Substitutions in a nanobody against a DUF4326 domain-containing protein

The starting design was a nanobody (VHH) of 116 residues, modelled against a bacterial DUF4326 domain-containing protein. Every structure and outcome here was computed rather than measured, so each statement about binding is a prediction.

Target sequence: MPEVFNLYHGDYPEAAVYIGRGSKYGNPFKVGVDGTRTQVIKLFCDQVLPKLDLRPLIGCDLLCFCHPKPCHGDPILKEVKRRHG

Starting nanobody: QVQLVESGGGLVQPGGRLRLSCAASGFTDLPEWMQWYRQSPGTERELVAAISKSGDETDYGDSVKGRFTISRDNAKTTVYLEMNSLKPEDTATYYCSAIYDTRVYWGRGTQVTVSS

Computed backbone of the complex, before any changes:
């Protein structure tokens, strides 16, 4: 089952895909600038996620610097399963 | 073909300083992130420092905050780690890493040994 892995530790699966800031899967909304953590995740889910092609992520573990804090990686995994799963 | 080549490692006494460099080649555009990891025998690899493409976002491992500084030179596609006030517990293999087009790339590592 795909998971979101934390880049602060180097023991993640080799084939995992980076989804953080700077990538095409990154959340462009910043905590403290565009809202709270919950609000920026909602903005991502409402305005960015629907437009993303998630086919490259089917069956992939994900990487970012935000986990274990709530982040957009969990909604991405949920949407991959919903569309393709 | 992507290459990350670390240099600047060596043997240094406690309280000393070193500057590591990592030259990146084979990328068509600048990596979104460049970072340093380290690993001692019997431990997992841990993040030391990371820097974004623009240089305006940085992060540091708790044990190195205030002692190490990451920087990058985008004209040379090179990342640096300035290491000050070195301690024996900083002894490790230091790996350069880059995040580009959603993938993580690794260098071969350079040894830093802090010993009397």
């Amino acid at each position: 089952m795909p998971e979101v892995f934390n880049l602060y530790h180097g023991d993640y699966p080799e084939a995992a895909v980076y989804i953080g800031r700077g990538s095409k899967y990154g959340n462009p909304f910043k905590v403290g600038v565009d809202g709270t953590r919950t609000q920026v995740i909602k903005l991502f889910c409402d305005q960015v996620l629907p437009k993303l092609d998630l086919r490259p992520l089917i069956g992939c573990d994900l990487l970012c610097f935000c986990h274990p804090k709530p982040c957009h990686g969990d909604p991405i995994l949920k949407e991959v399963k919903r569309r393709h799963g | 073909q992507v290459q990350l080549v670390e240099s600047g490692g060596g043997l240094v006494q406690p309280g000393g300083r070193l500057r590591l460099s990592c030259a990146a080649s084979g990328f068509t555009d600048l990596p979104e992130w460049m970072q340093w990891y380290r690993q001692s025998p019997g431990t997992e690899r841990e993040l030391v420092a990371a820097i974004s493409k623009s240089g305006d976002e940085t992060d540091y491992g708790d044990s190195v905050k205030g002692r190490f500084t990451i920087s990058r030179d985008n004209a040379k596609t090179t990342v640096y780690l300035e290491m000050n006030s070195l301690k024996p517990e900083d002894t490790a293999t230091y790996y350069c890493s880059a995040i580009y087009d959603t993938r993580v790339y690794w260098g071969r590592g350079t040894q830093v040994t802090v010993s009397s």

Residues are numbered sequentially along each chain, without an antibody numbering scheme. The nanobody sat mostly on target loops, using its framework as well as its three CDR loops. Framework residues Tyr37, Arg45 and Leu47 hydrogen-bonded to the target's backbone at Leu7, Gly10 and Tyr8, respectively. CDR1 lay against the target's Tyr18, Arg21, Gly22 and Phe65, and CDR2 met its Tyr8, Arg21 and Phe65. CDR3 reached the target's Tyr12, Val17, Tyr18, Tyr25 and Phe65. Each trial changed one nanobody residue and was compared with the best design so far.

Trial 1 changed Glu32 to Arg in CDR1, where the glutamate rested against the target's Gly22. In this binder, the substitution was predicted to reduce binding, and it was dropped. No reliable pose emerged, but a positive side chain may be unwelcome so near the target's Arg21.

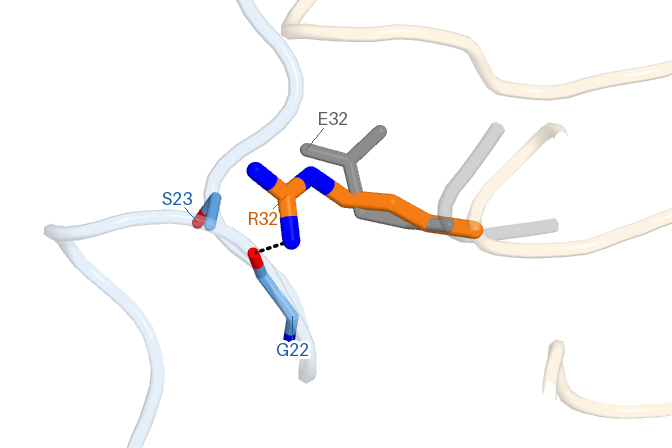
Glu32 to Arg beside the target's Gly22 and Ser23, with the old side chain in gray, the new one in orange and target residues in blue. In every panel, a dashed line is a polar contact in that particular model; the description keeps to bonds found in a majority of the models.

Trial 2 changed Ile99 to Leu in CDR3. The isoleucine lay against the rings of the target's Tyr18 and Phe65. Under this substitution, the predicted affinity moved downward, and Ile99 stayed. The variant could not be placed with confidence. Leucine is as large and about as hydrophobic as isoleucine but branches farther from the backbone, so shape probably mattered.

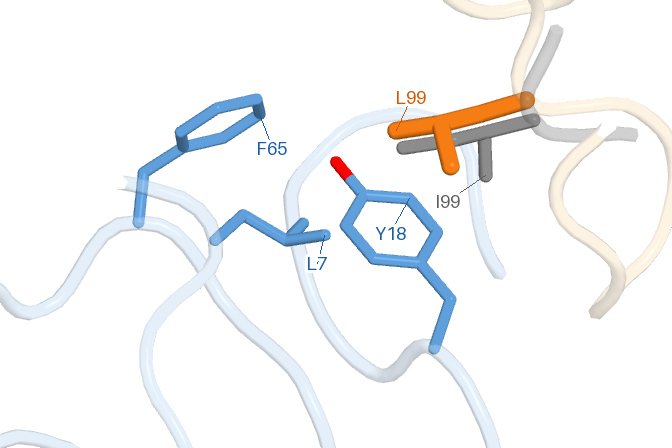
Ile99 to Leu, with the target's Leu7, Tyr18 and Phe65.

Trial 3 changed Glu57 to Tyr in CDR2, where the glutamate formed a salt bridge with the target's Arg21. With tyrosine there, binding was expected to be comparable, and Glu57 was retained. The salt bridge may have been dispensable, though the variant's pose was too uncertain to show whether anything replaced it.

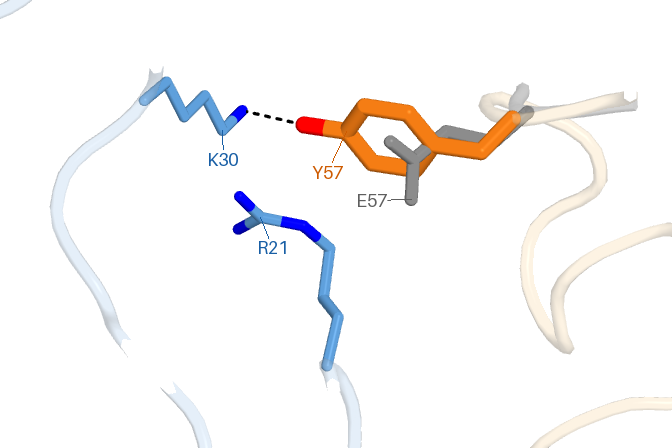
Glu57 to Tyr, with the target's Arg21 and Lys30.

Trial 4 changed Tyr100 to Phe, at a CDR3 position without a consistent target contact. The result was a binder predicted to be on par with the best design so far, and it was not adopted. Phenylalanine also stayed clear of the target, so the lost hydroxyl presumably had little role in the interface.

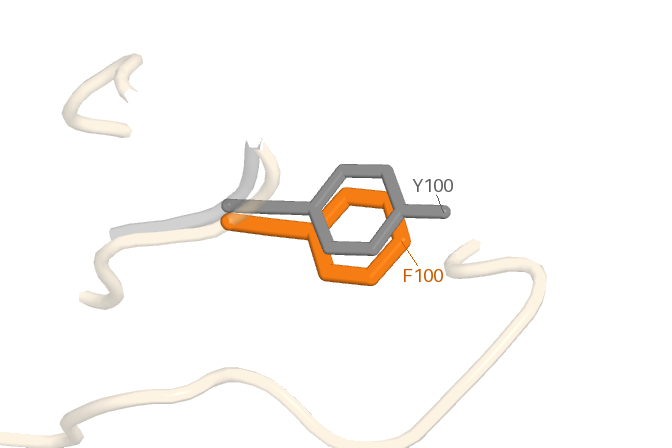
Tyr100 to Phe, with no target residue close enough to draw.

Trial 5 changed Ile99 to Phe, at the CDR3 contact with the target's Tyr18 and Phe65. The computed binding call was a loss, and isoleucine remained. No dependable pose was found. A ring can pack well among other aromatics, but this one may have been too bulky or too flat for the space.

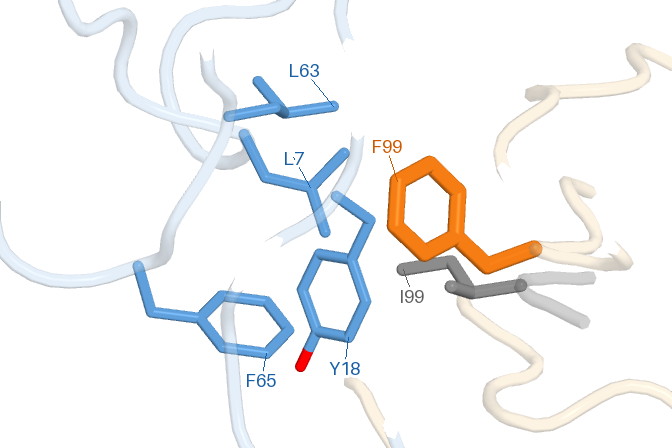
Ile99 to Phe, with the target's Leu7, Tyr18, Leu63 and Phe65.

Trial 6 changed Ser54 to Asp in CDR2, where the serine had no lasting contact with the target. In this binder, the substitution was predicted to boost binding, and it was carried forward. The aspartate made no lasting contact either, so the contacts did not explain the gain. Longer-range attraction to the target's Arg21 was one possibility.

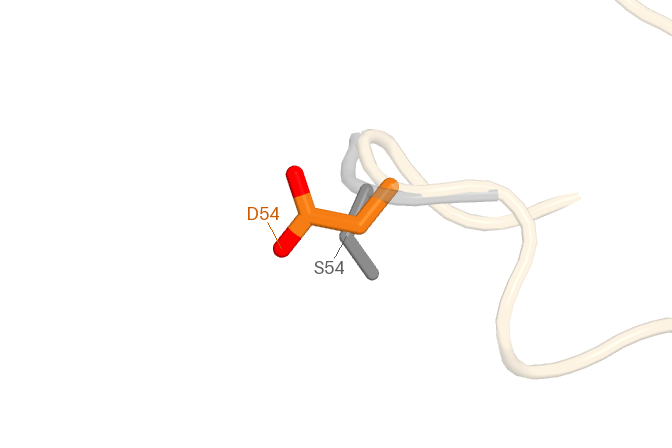
Ser54 to Asp, with no target residue near enough to show.

Trial 7 changed Asp59 to Phe in CDR2. The aspartate hydrogen-bonded to the target's Tyr8 and lay against it. Under this substitution, the modelled affinity moved upward, and Phe59 was kept. The new ring gave up the hydrogen bond but touched both Tyr8 and Phe65 of the target. Covering two aromatic residues was probably worth more than a polar bond that required a charged group to shed water.

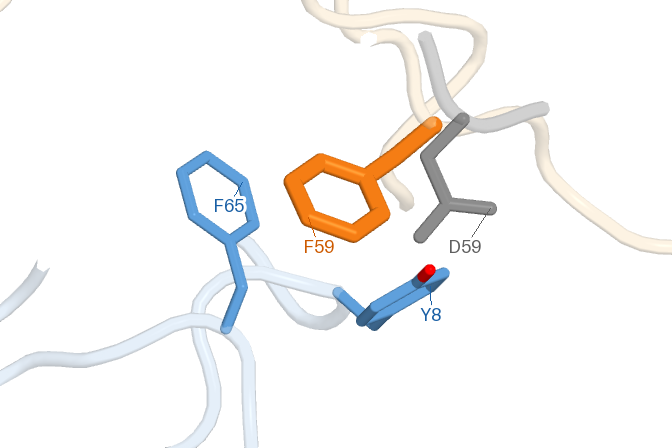
Asp59 to Phe, with the target's Tyr8 and Phe65.

Trial 8 changed Trp33 to Tyr in CDR1. The tryptophan leaned on the target's Tyr18 and Phe65 and hydrogen-bonded to Tyr18 and the backbone of Arg21. With tyrosine in its place, binding was predicted to be better, and Tyr33 joined the design. It made neither hydrogen bond but packed against the target's Arg21 and Phe65. The nanobody's Glu32 now lay against that arginine, and both Glu32 and Asp54 formed salt bridges with it. The smaller ring may have let the arginine settle among these acidic residues.

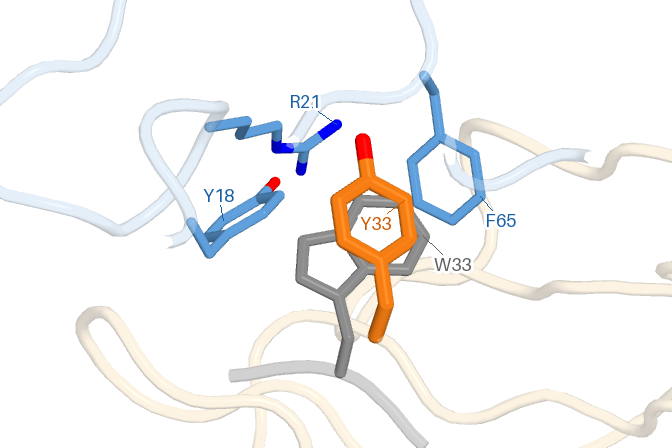
Trp33 to Tyr, with the target's Tyr18, Arg21 and Phe65.

Trial 9 changed Arg103 to Ile in CDR3, where the arginine only grazed the target's Tyr18. This gave a predicted better binder than the best design so far, and Ile103 was carried forward. Isoleucine touched that tyrosine just as lightly, leaving the gain unexplained by contacts. Removing a positive charge or a flexible side chain might have helped.

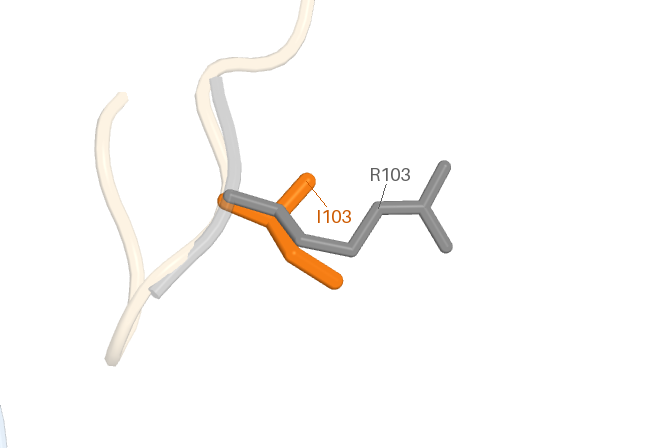
Arg103 to Ile, with no target residue within drawing range.

Trial 10 changed Asp56 to Gly in CDR2. By this stage the aspartate also formed a salt bridge with the target's Arg21. The predicted effect on binding was a loss, so Asp56 stayed. Glycine made no regular target contact, and the nanobody's Tyr33 no longer rested on the arginine. The aspartate probably helped hold it against that ring, though glycine may also have loosened the loop.

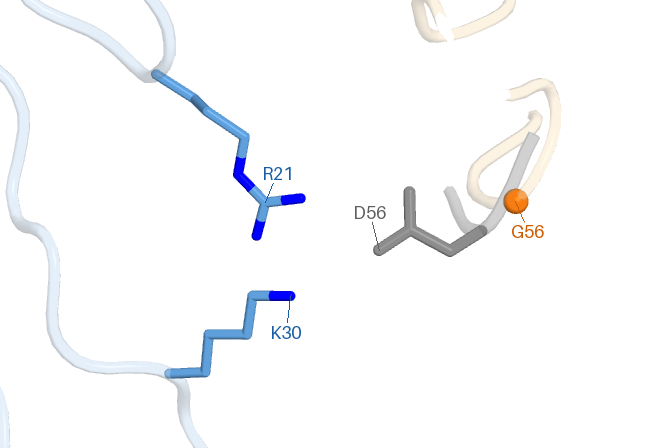
Asp56 to Gly, with the target's Arg21 and Lys30.

Trial 11 changed Phe59 to Asp, restoring the original residue where the ring covered the target's Tyr8 and Phe65. In this binder, the reversal was predicted to reduce binding sharply, and it was discarded. No trustworthy pose was obtained, but the result agreed with trial 7 in suggesting that this aromatic patch suited a ring better than a small charged group.

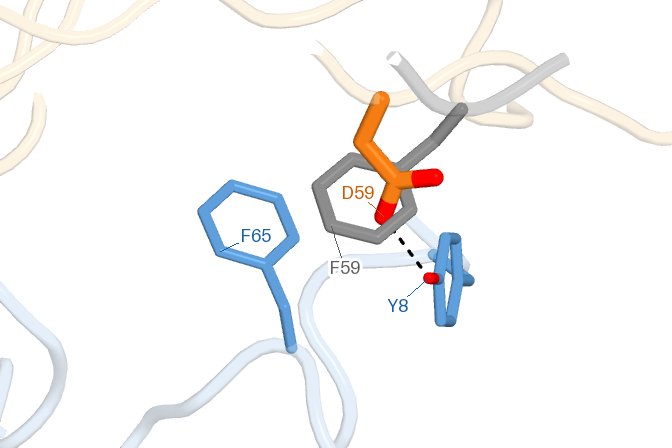
Phe59 to Asp, with the target's Tyr8 and Phe65.

Trial 12 changed Ile99 to Tyr, with the isoleucine still set against the target's Tyr18 and Phe65. Under this substitution, the computed affinity fell steeply, and Ile99 was retained. The model gave no secure placement. Tyrosine would add bulk and a polar hydroxyl, and together with the leucine and phenylalanine results this suggested a snug site fitted to isoleucine's shape.

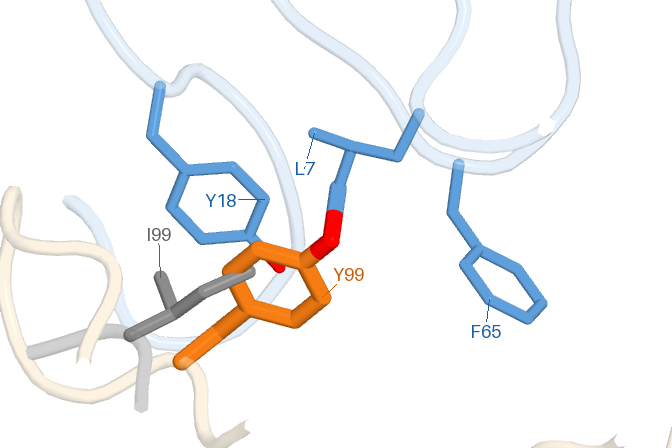
Ile99 to Tyr, with the target's Leu7, Tyr18 and Phe65.

Trial 13 changed Val104 to Leu in CDR3, where the valine touched the target's Tyr12. With leucine there, binding was expected to be poorer, and Val104 stayed. Leucine reached the target's Leu7 and Leu63 as well as Tyr12. However, the nanobody's Trp106 lost its packing against that tyrosine and a hydrogen bond it had by then formed with it. The longer side chain apparently disturbed a neighbouring contact worth more than the ones it added.

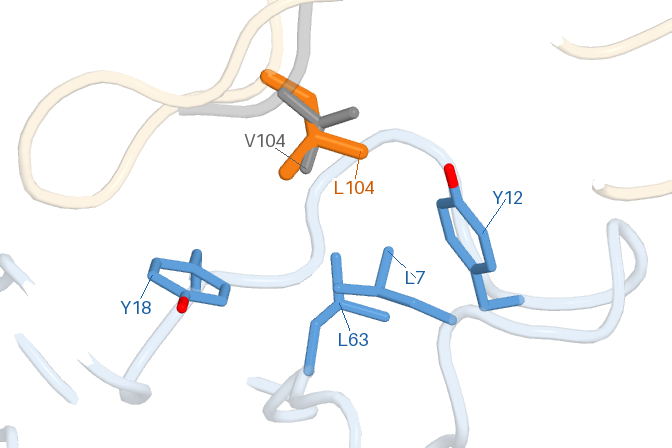
Val104 to Leu, with the target's Leu7, Tyr12, Tyr18 and Leu63.

Trial 14 changed Asp54 to Asn, at one of the CDR2 salt bridges to the target's Arg21. The variant was predicted to bind about as well as the best design so far, which kept Asp54. Asparagine only brushed the arginine. Other acidic residues nearby may have made this bridge redundant, and the result cast doubt on charge alone as the reason aspartate had outperformed serine.

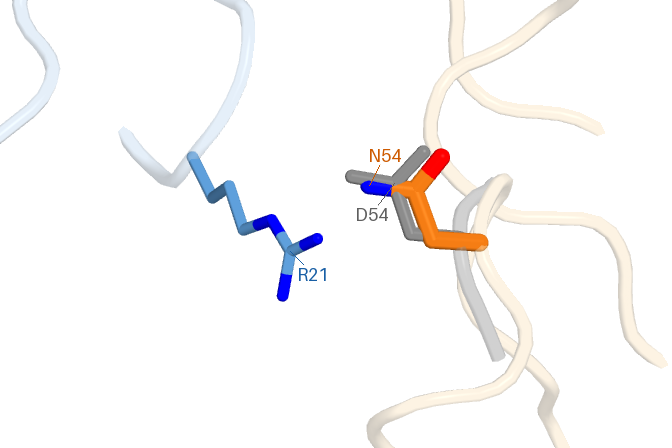
Asp54 to Asn, with the target's Arg21.

Trial 15 changed Asp101 to Gly in CDR3. The aspartate made only glancing contact with the target's Tyr18, Gly22, Ser23 and Lys24. The computed binding call was no change, and Asp101 remained. Glycine still skimmed the same target residues except Lys24. The acidic side chain seemed to contribute little, despite the nearby lysine.

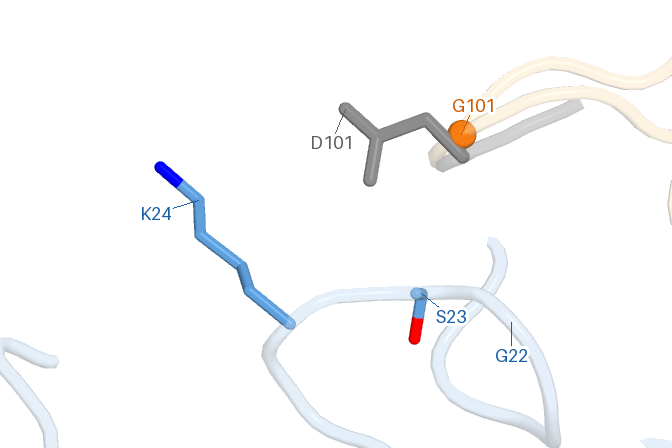
Asp101 to Gly, with the target's Gly22, Ser23 and Lys24.

Trial 16 changed Tyr33 to Asn in CDR1, where the ring now lay against the target's Tyr18, Arg21 and Phe65. In this binder, the substitution was predicted to weaken binding greatly, and it was dropped. Asparagine kept the contact with the target's Phe65 and hydrogen-bonded to its Tyr8, while the nanobody's Ala50 and Ile99 picked up the target's Tyr8 and Leu7, respectively. But the nanobody's Glu32 lost its salt bridge, and its Tyr37 and Arg45 lost packing and a backbone hydrogen bond at the target's Gly10. Without the ring, the whole interface appeared to shift.

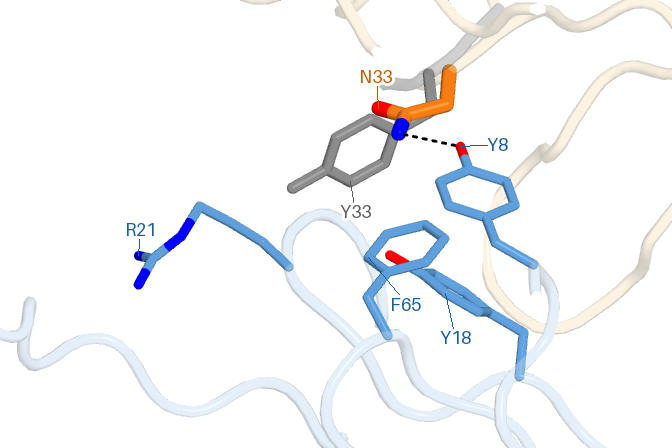
Tyr33 to Asn, with the target's Tyr8, Tyr18, Arg21 and Phe65.

Trial 17 changed Tyr33 to Ser, at the same contact with the target's Tyr18, Arg21 and Phe65. Under this substitution, the predicted affinity moved far downward, and Tyr33 stayed. The pose was too uncertain to read. Serine keeps a hydroxyl but, like asparagine, lacks a ring, which suggested that the aromatic surface was what mattered.

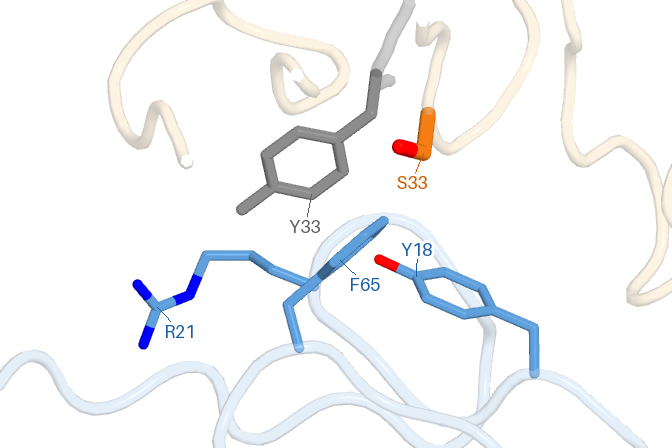
Tyr33 to Ser, with the target's Tyr18, Arg21 and Phe65.

Trial 18 changed Ser52 to Asn in CDR2, where the serine lightly touched the target's Arg21. With asparagine there, binding was predicted to be poorer, and Ser52 was kept. The new side chain found no stable target contact. The nanobody's Glu32 lost its salt bridge, and its Tyr33 came away from the target's Tyr18 and Arg21. Even a modestly larger residue may have crowded the arrangement around the arginine.

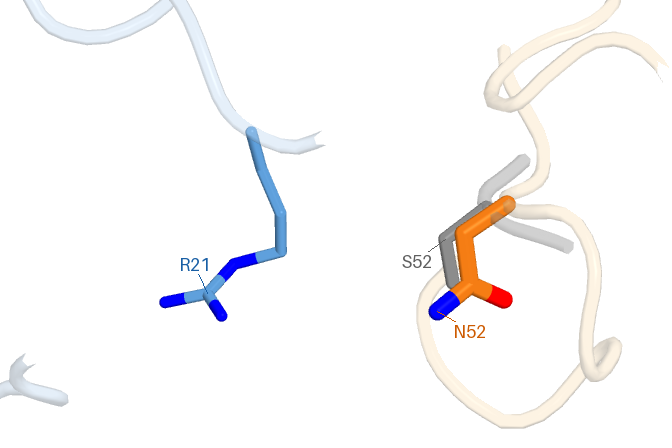
Ser52 to Asn, with the target's Arg21.

The best design overall combined Ser54 to Asp, Asp59 to Phe, Trp33 to Tyr and Arg103 to Ile. It was predicted to bind far better than the starting design, and its interface was modelled with confidence.

Final nanobody: QVQLVESGGGLVQPGGRLRLSCAASGFTDLPEYMQWYRQSPGTERELVAAISKDGDETFYGDSVKGRFTISRDNAKTTVYLEMNSLKPEDTATYYCSAIYDTIVYWGRGTQVTVSS

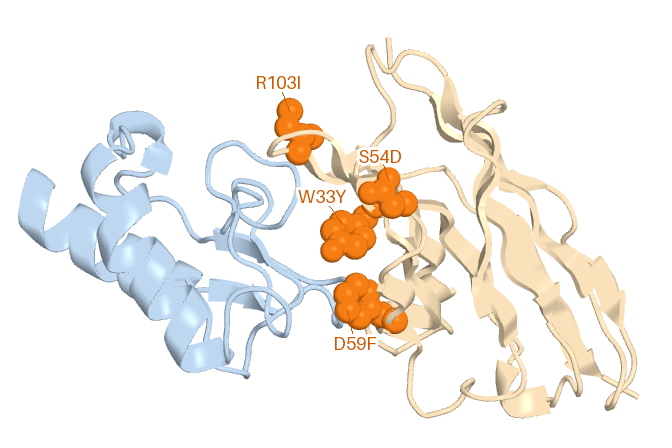
The whole final complex, with the target in pale blue, the nanobody in pale orange and the side chains that differ from the start as orange spheres.

For this target, the predictions favored well-fitted nonpolar side chains over its Tyr8, Tyr18 and Phe65. On the nanobody, that meant phenylalanine at 59, isoleucine at 99 and a ring at 33, with tyrosine preferred to tryptophan. Around the target's Arg21 they favored an acidic cluster, in which the nanobody's Glu32 and Asp56 were sensitive to the replacements tried, while Asp54 and, less certainly, Glu57 were more forgiving. The nanobody's Val104 and Trp106 covered the target's Tyr12, and isoleucine was preferred to arginine at 103 for unclear reasons. Its Tyr37, Arg45, Leu47 and Thr102 hydrogen-bonded to the target's backbone in both the starting and final designs, but were never varied.

The predictions argued against small polar residues at nanobody position 33, aspartate at 59, arginine at 32, glycine at 56, and leucine or aromatic rings at 99. They also disfavored the larger side chains tried at 52 and 104, where a little extra bulk appeared to cost neighbouring residues their contacts.